# Mutations in a nanobody designed against a Fur family regulator

The target was a Fur family transcriptional regulator from *Clostridium sardiniense*, possibly a single domain of it.

Target sequence: MDIEKILKDKNMKITKARMKILMILINEKEGMTAEELFDICRDENININLSTVYRTLDSFCDNNIIDKYLLEDGVSSYKLHSESHKHLLECDICHKEVEMPCPIGQIEELIKRQTGFTLTEHNIEIKGICEACKKTSQK

Starting nanobody, numbered sequentially along the chain: EVQLVESGGGLVQPGGSLRLSCVGSGRVVSRYSMGWYRQAPGQEPEFLARILSTGRIYYADSVKGRFTISRDLAKSTVYLQMDYLKPEDTAVYYCNAYSARTGEDAWGQGTQVTVSS

Predicted starting complex, target first:
Amino acid sequence: MDIEKILKDKNMKITKARMKILMILINEKEGMTAEELFDICRDENININLSTVYRTLDSFCDNNIIDKYLLEDGVSSYKLHSESHKHLLECDICHKEVEMPCPIGQIEELIKRQTGFTLTEHNIEIKGICEACKKTSQK
Amino acid sequence: EVQLVESGGGLVQPGGSLRLSCVGSGRVVSRYSMGWYRQAPGQEPEFLARILSTGRIYYADSVKGRFTISRDLAKSTVYLQMDYLKPEDTAVYYCNAYSARTGEDAWGQGTQVTVSS
Repeated sequence: MDIEKILKDKNMKITKARMKILMILINEKEGMTAEELFDICRDENININLSTVYRTLDSFCDNNIIDKYLLEDGVSSYKLHSESHKHLLECDICHKEVEMPCPIGQIEELIKRQTGFTLTEHNIEIKGICEACKKTSQK
Repeated sequence: EVQLVESGGGLVQPGGSLRLSCVGSGRVVSRYSMGWYRQAPGQEPEFLARILSTGRIYYADSVKGRFTISRDLAKSTVYLQMDYLKPEDTAVYYCNAYSARTGEDAWGQGTQVTVSS
């Protein structure tokens, strides 16, 4: 896993803090809280404060590098965005194809919050009608 | 008023083992991030191992596989088991308690470990 490539692919400046936080998250299968990441950075002499850890995590979330999960009452955990796959949407009329990212991360959070279940597998098949064909067929 | 007291240091031959203990006041061991550092004369302090407040454990690469951190909440104690000791492990070993929420950063007085034939 090339940490610099991940940041460069998202047009993000490479800093010691960003590289260290991402390295930690890549090596952890379970999510980590901002305080846990800060403690590790402090022990490794990375000059960073807790607010900067939060801003770094927010930036990584905004760029789809990591996902944020709500664990206990109000405590957020972060982990590397899982291997995402894409779904093709094909218009049933004109057969135009559009890619969309898999929405499973948000669905997992919703399911856990409402039921307490952790998903182990999903299978999604999507079909529909594009905006142009919808306008033409609504007569 | 976090207080930490280390013990278990001493003289040991190369290849030997020692177990360090750190007794924390009150509920420090359960509520704080607990870690071990060491400092040899003329050197900067070196991080060794930490048990985060969540129970997750993290090691410095230099001691991974040889040192094991653990805790006993009932005894309010954190341990550092050190195996396959080398002369380079000679240092004063310090227990640390840290809270990111309050910024509290408490240290013990240290315990000497000497690895020599």

All structures and outcomes described here were computed, and none was measured.

## Design 1: S33R

The mutation S33R, in CDR1, was predicted to destabilize the complex severely. In the starting nanobody, which served as the first reference, S33 hydrogen-bonded to D39 on a target helix. Arginine could in principle pair with that aspartate, yet the mutant could not be placed reliably on the target. The long side chain probably did not fit where serine had reached its partner.

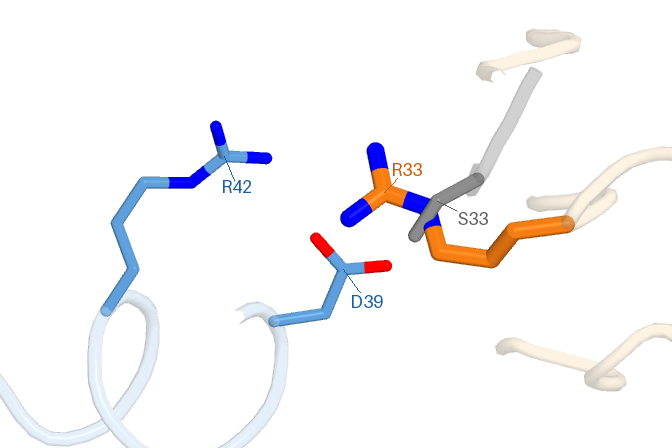
S33R beside target D39 and R42, with the old side chain in gray, the new one in orange and target residues in blue. Here and below, any dashes link polar atoms that lie close in one sampled model; a bond that most other predictions lack is treated as absent in the text.

## Design 2: R56Q and R101I

With R56Q in CDR2 and R101I in CDR3, the modelled interface deteriorated sharply. R56 had formed salt bridges with target E28 and E36, hydrogen-bonded to the G31 backbone and rested against M32, while R101 had paired with target E35. No dependable binding mode remained. Removing two positive charges from an acidic surface was a plausible cause, although their separate costs were unknown.

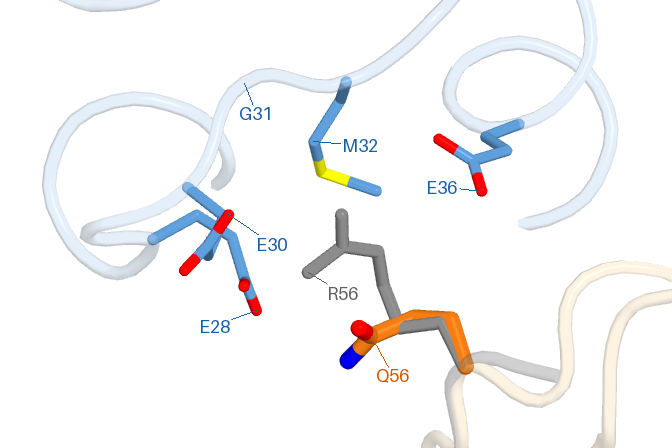
R56Q overlaid on the earlier design's pose, with target E28, E30, G31, M32 and E36.

## Design 3: R50Y and R56T

Combining the CDR2 mutations R50Y and R56T was predicted to destabilize the complex greatly. R50 had made a salt bridge with target D43, despite lying near the like-charged target R42. Neither tyrosine nor threonine carries a charge, and threonine was probably too short to reach the target loop that R56 had held. The nanobody's placement became uncertain, and either mutation could have been responsible.

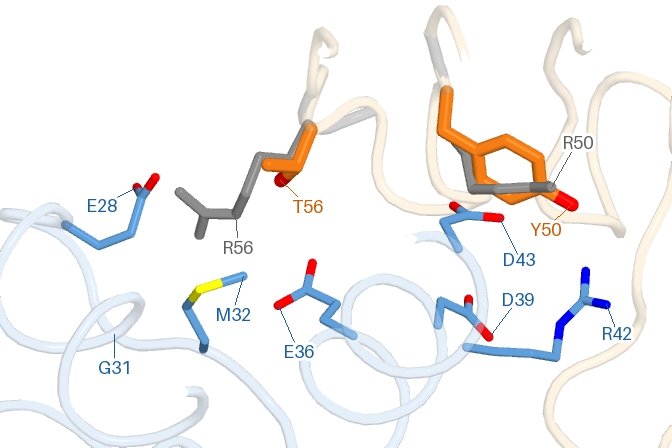
R50Y and R56T superimposed on the earlier pose, with target E28, G31, M32, E36, D39, R42 and D43.

## Design 4: S33R and D105I

The modelled interface deteriorated severely when S33R was joined by D105I in CDR3. The mutations removed the serine that bonded to target D39 and the aspartate that paired with target R42, and no credible pose emerged. Because S33R alone had been similarly damaging, the result revealed little about isoleucine at position 105.

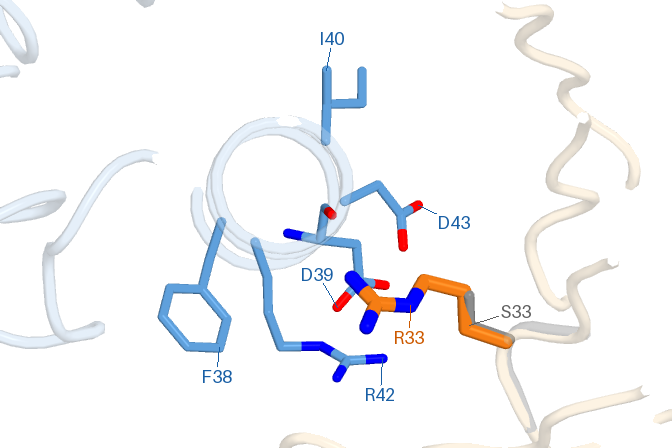
S33R laid onto the earlier pose, with target F38, D39, I40, R42 and D43.

## Design 5: L52Y

L52Y, in CDR2, was predicted to destabilize the complex. Leucine had lain against target E36 and D39, and tyrosine kept both contacts while extending to I40. Elsewhere, binder R56 gained a salt bridge with target E30, and binder Y98 came against target D39. These additions did not explain the poorer outcome, though the tyrosine hydroxyl may have been confined without a hydrogen-bonding partner.

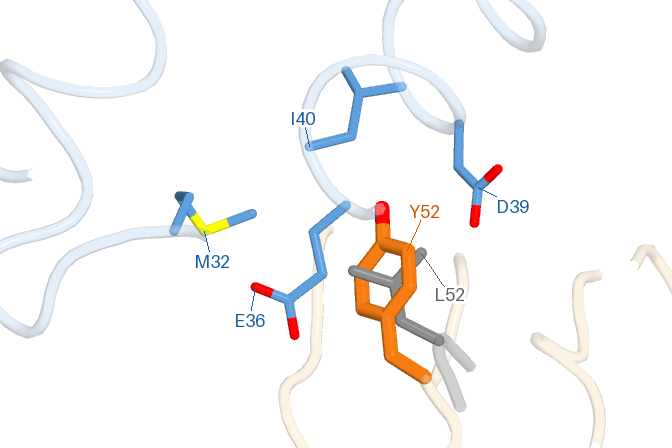
L52Y with target M32, E36, D39 and I40.

## Design 6: Y98H

Under the CDR3 mutation Y98H, the modelled interface improved. Tyrosine had rested on F38 and R42 of the target helix. Histidine preserved that packing and added hydrogen bonds to D39 and R42. Its smaller ring, whose nitrogens can donate or accept such bonds, appeared to suit a site where aromatic and charged groups met. This design became the reference.

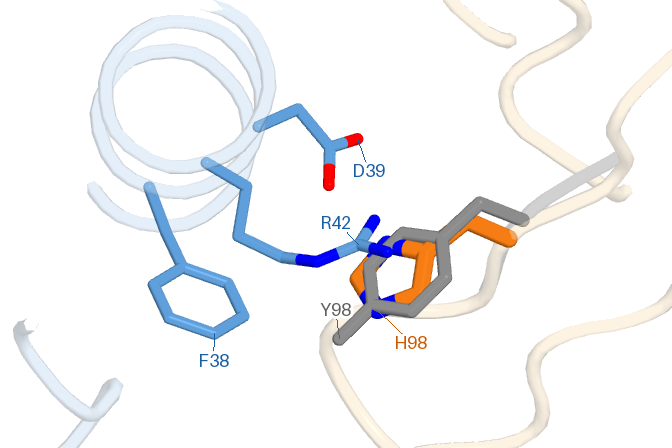
Y98H with target F38, D39 and R42.

## Design 7: T54S

T54S, in CDR2, left the modelled interface about as favorable as before. Serine made the same hydrogen bond to target E36 as threonine, suggesting that the threonine methyl group contributed little. The reference kept T54.

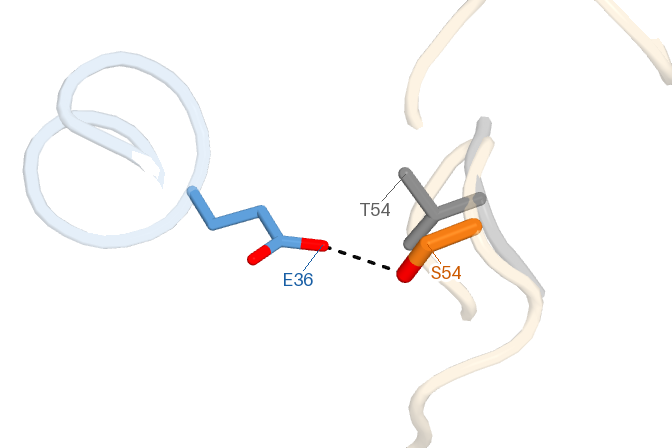
T54S beside target E36.

## Design 8: H98S

The mutation H98S was predicted to destabilize the complex. Serine retained a hydrogen bond to target R42 but lost the bond to D39 and the packing on F38 and R42. Binder D105 settled against R42, evidently without compensating. A small polar group thus seemed to supply only part of what histidine offered, and H98 was retained.

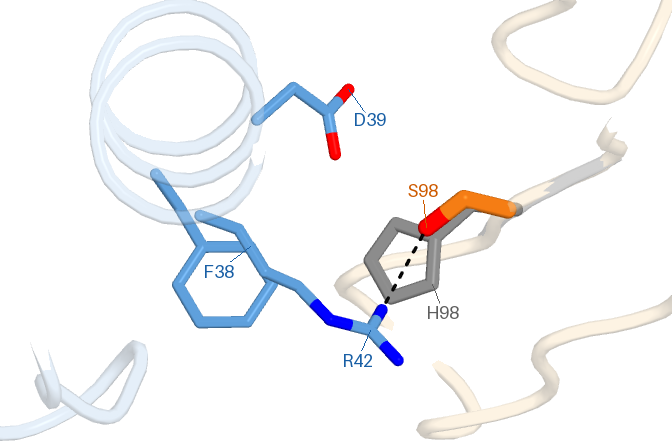
H98S with target F38, D39 and R42.

## Design 9: L52R

A large deterioration of the modelled interface followed L52R. Leucine had packed against target E36 and D39, whose charges might have seemed to invite an arginine, but the mutant found no consistent position on the target. The site probably called for nonpolar packing, and the new charge may also have been disfavored near binder R50 and R56.

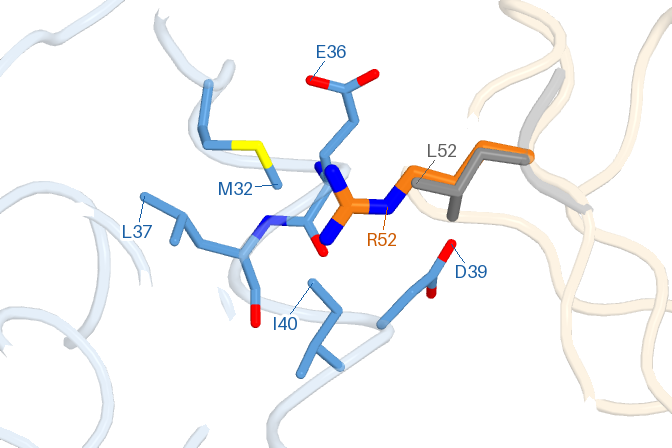
L52R overlaid on the earlier pose, with target M32, E36, L37, D39 and I40.

## Design 10: S33Y and R56Y

Together, S33Y and R56Y were predicted to destabilize the complex strongly. One tyrosine replaced the small partner of target D39, and the other removed the charge that had bridged target E28 and E36. No trustworthy pose was obtained. Crowding at position 33 and lost attraction at position 56 were both plausible, but could not be separated.

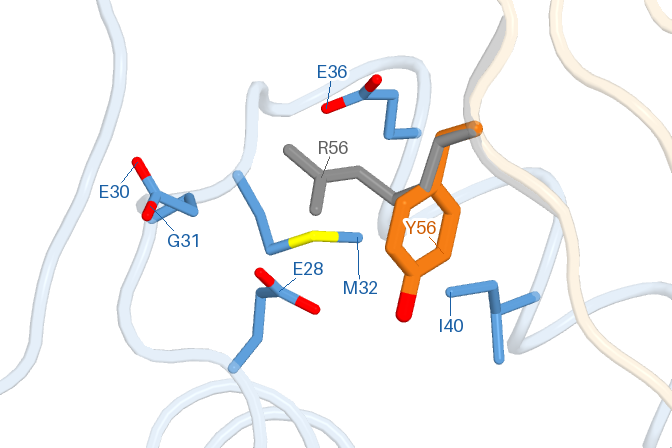
R56Y superimposed on the earlier pose, with target E28, E30, G31, M32, E36 and I40.

## Design 11: L52N

With L52N, the modelled interface deteriorated drastically. Asparagine is close to leucine in size, yet the packing against target E36 and D39 gave way to an unresolved binding mode. Since tyrosine and arginine had also fared worse than leucine, polar groups appeared unwelcome here across a range of sizes.

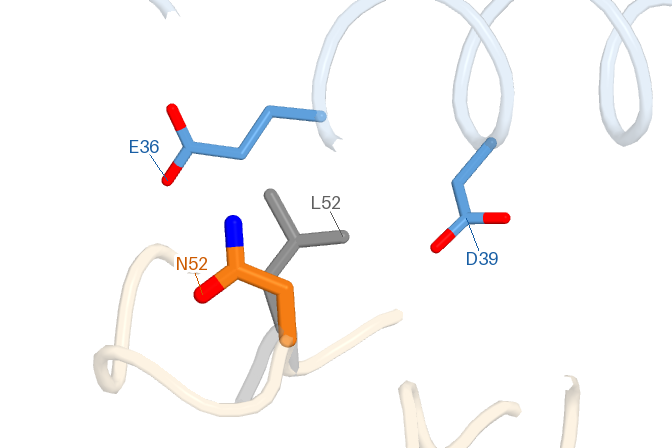
L52N laid onto the earlier pose, with target E36 and D39.

## Design 12: S33R

Introduced into the H98 reference, S33R was predicted to destabilize the complex severely. As before, replacing the serine that bonded to target D39 left no reliable pose. The additional hydrogen bonds offered by binder H98 evidently could not offset the presumed crowding.

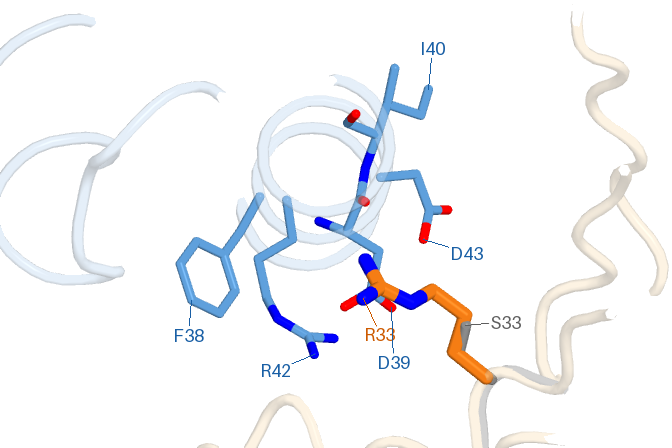
S33R overlaid on the earlier pose, with target F38, D39, I40, R42 and D43.

## Design 13: Y58S and R101L

The pairing of Y58S in CDR2 with R101L in CDR3 made the modelled interface deteriorate greatly. In the reference, Y58 lay against target I40 and D43 and hydrogen-bonded to D43 and to the backbone of D39 and I40, whereas R101 only leaned on target E35. The mutant could not be positioned with confidence. Losing the well-connected tyrosine was the likelier cause, but neither mutation was examined alone.

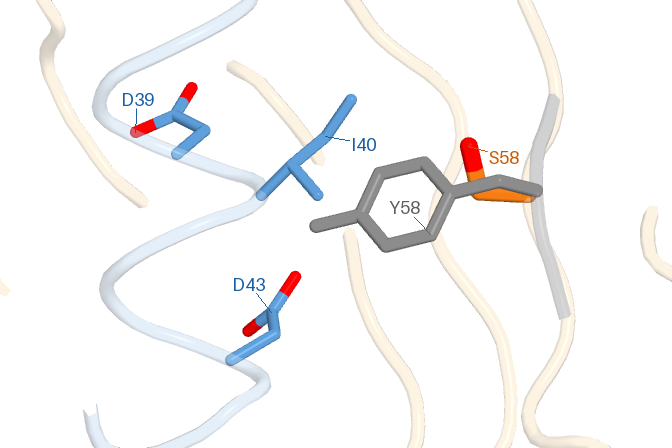
Y58S superimposed on the earlier pose, with target D39, I40 and D43.

## Design 14: R56K

R56K was predicted to stabilize the complex. Like arginine, lysine packed against target E28 and M32, bonded to the G31 backbone and formed a salt bridge with E36, although the bridge to E28 was lost. Binder Y58 gained a hydrogen bond to target K20, and binder L52 lost contact with target D39. The contacts did not clearly explain the gain, but the slimmer cation may have fitted more easily beside the target loop. This design, carrying H98 and K56, became the reference.

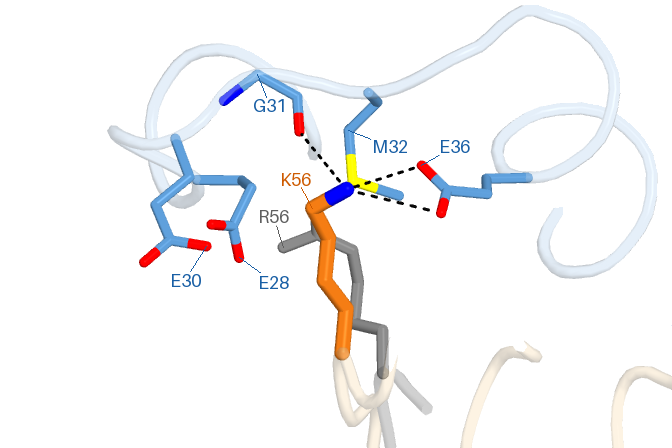
R56K with target E28, E30, G31, M32 and E36.

## Design 15: T54S

On the K56 reference, T54S was predicted neither to stabilize nor to destabilize the complex appreciably. The hydrogen bond to target E36 persisted, again suggesting that either small hydroxyl-bearing residue would serve. Threonine stayed in place.

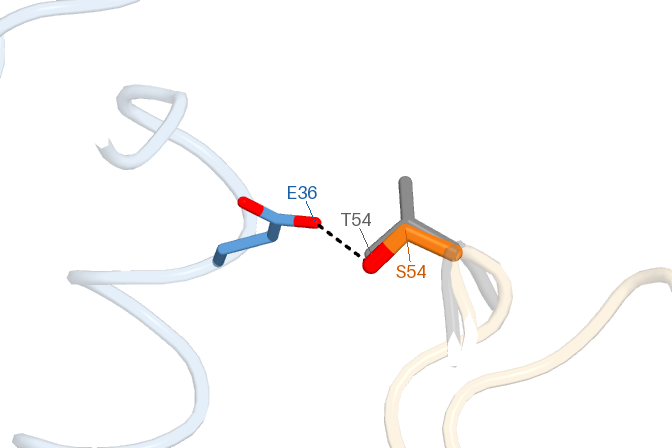
T54S and its neighbor on the target, E36.

## Design 16: R50Y

The modelled interface deteriorated severely with R50Y alone. Arginine had both packed against target D43 and formed a salt bridge with it, and with tyrosine no convincing pose remained. The lost charge, the rigid ring or both could have been responsible. This mutation might therefore have sufficed to account for design 3.

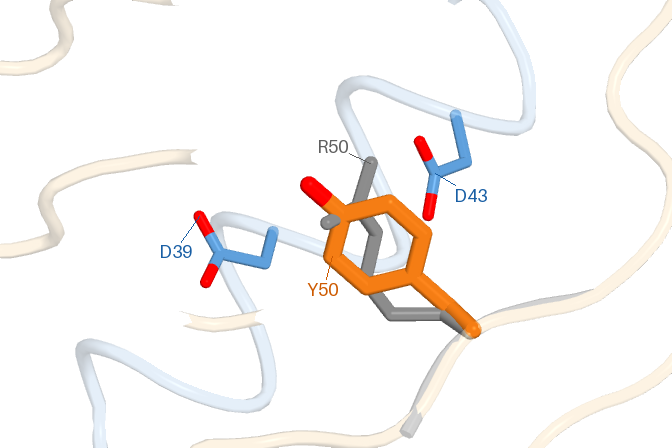
R50Y laid onto the earlier pose, with target D39 and D43.

## Design 17: D105G

D105G made essentially no difference to the predicted stability of the complex. The salt bridge with target R42 disappeared, glycine made no lasting contact, and binder H98 ceased to pack on target F38. The bridge thus appeared dispensable, perhaps because water competed for both charges. The reference retained D105.

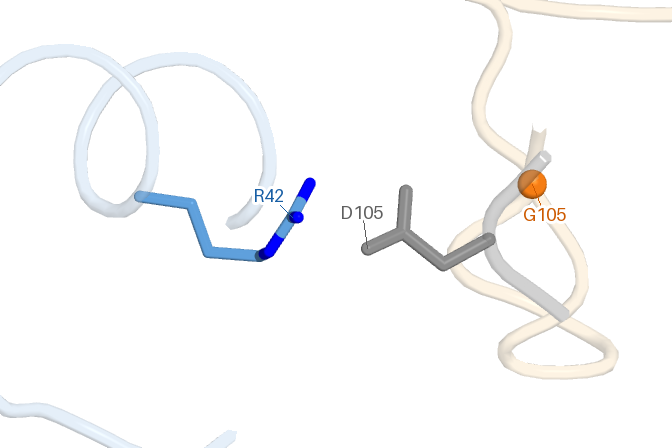
D105G beside target R42.

## Design 18: M34I and L52F

With M34I in CDR1 and L52F in CDR2, the modelled interface improved. Neither methionine nor isoleucine at position 34 made sustained contact with the target. At position 52, leucine had touched only target E36 in the reference, whereas phenylalanine also reached the hydrophobic M32 and I40. A broad ring without tyrosine's hydroxyl plausibly suited this patch, although an indirect contribution from M34I could not be excluded. Both mutations were carried forward.

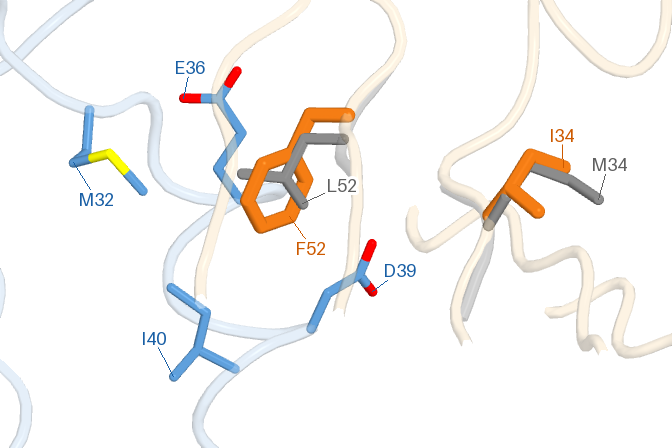
L52F and M34I, with target M32, E36, D39 and I40.

## The resulting nanobody

Design 18, carrying M34I, L52F, R56K and Y98H, was the best overall. Its interface was modelled with confidence, and the complex was predicted to be far more stable than the starting one.

Final sequence: EVQLVESGGGLVQPGGSLRLSCVGSGRVVSRYSIGWYRQAPGQEPEFLARIFSTGKIYYADSVKGRFTISRDLAKSTVYLQMDYLKPEDTAVYYCNAHSARTGEDAWGQGTQVTVSS

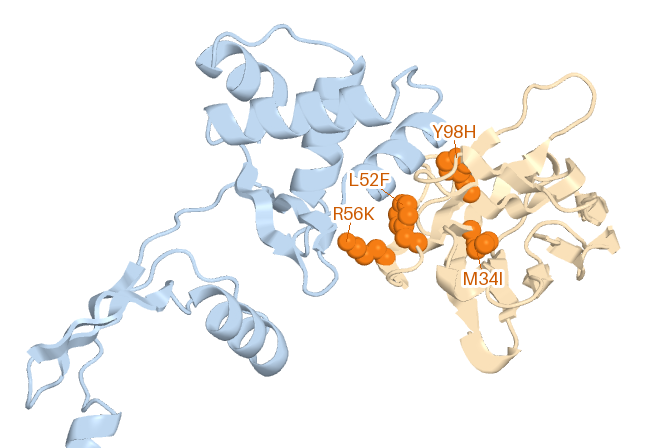
The whole final complex, with the target in pale blue, the binder in pale orange and the side chains that differ from the start as orange spheres.

## What the predictions favored

The predictions favored a binder that engaged the target's acidic helix, from E35 to E44, and the adjoining loop. Target D39 was met by the small S33 and by H98, whose ring combined hydrogen bonding with packing on target F38 and R42. Target D43 was held by R50 and the framework residues Y37 and F47. Target E36 paired with serine or threonine at position 54 and with a cation at position 56, where lysine outperformed arginine.

Position 52 favored a nonpolar side chain, with phenylalanine covering target M32 and I40 in the best design. Binder Y58 packed on target I40 and bonded to K20 and E44, and binder A100 lay against target E35 and F38, though neither's contribution was isolated. The D105 salt bridge appeared optional, and R101 made no steady contact in the final model.

The predictions argued against bulk at position 33, tyrosine at 50, polar or charged groups at 52 and serine at 98. Every design lacking the charge at 56 also fared badly, though each carried a second mutation. Acidic as the site was, arginine introduced at 33 or 52 was strongly disfavored, suggesting that a positive charge helped only where its side chain also fitted.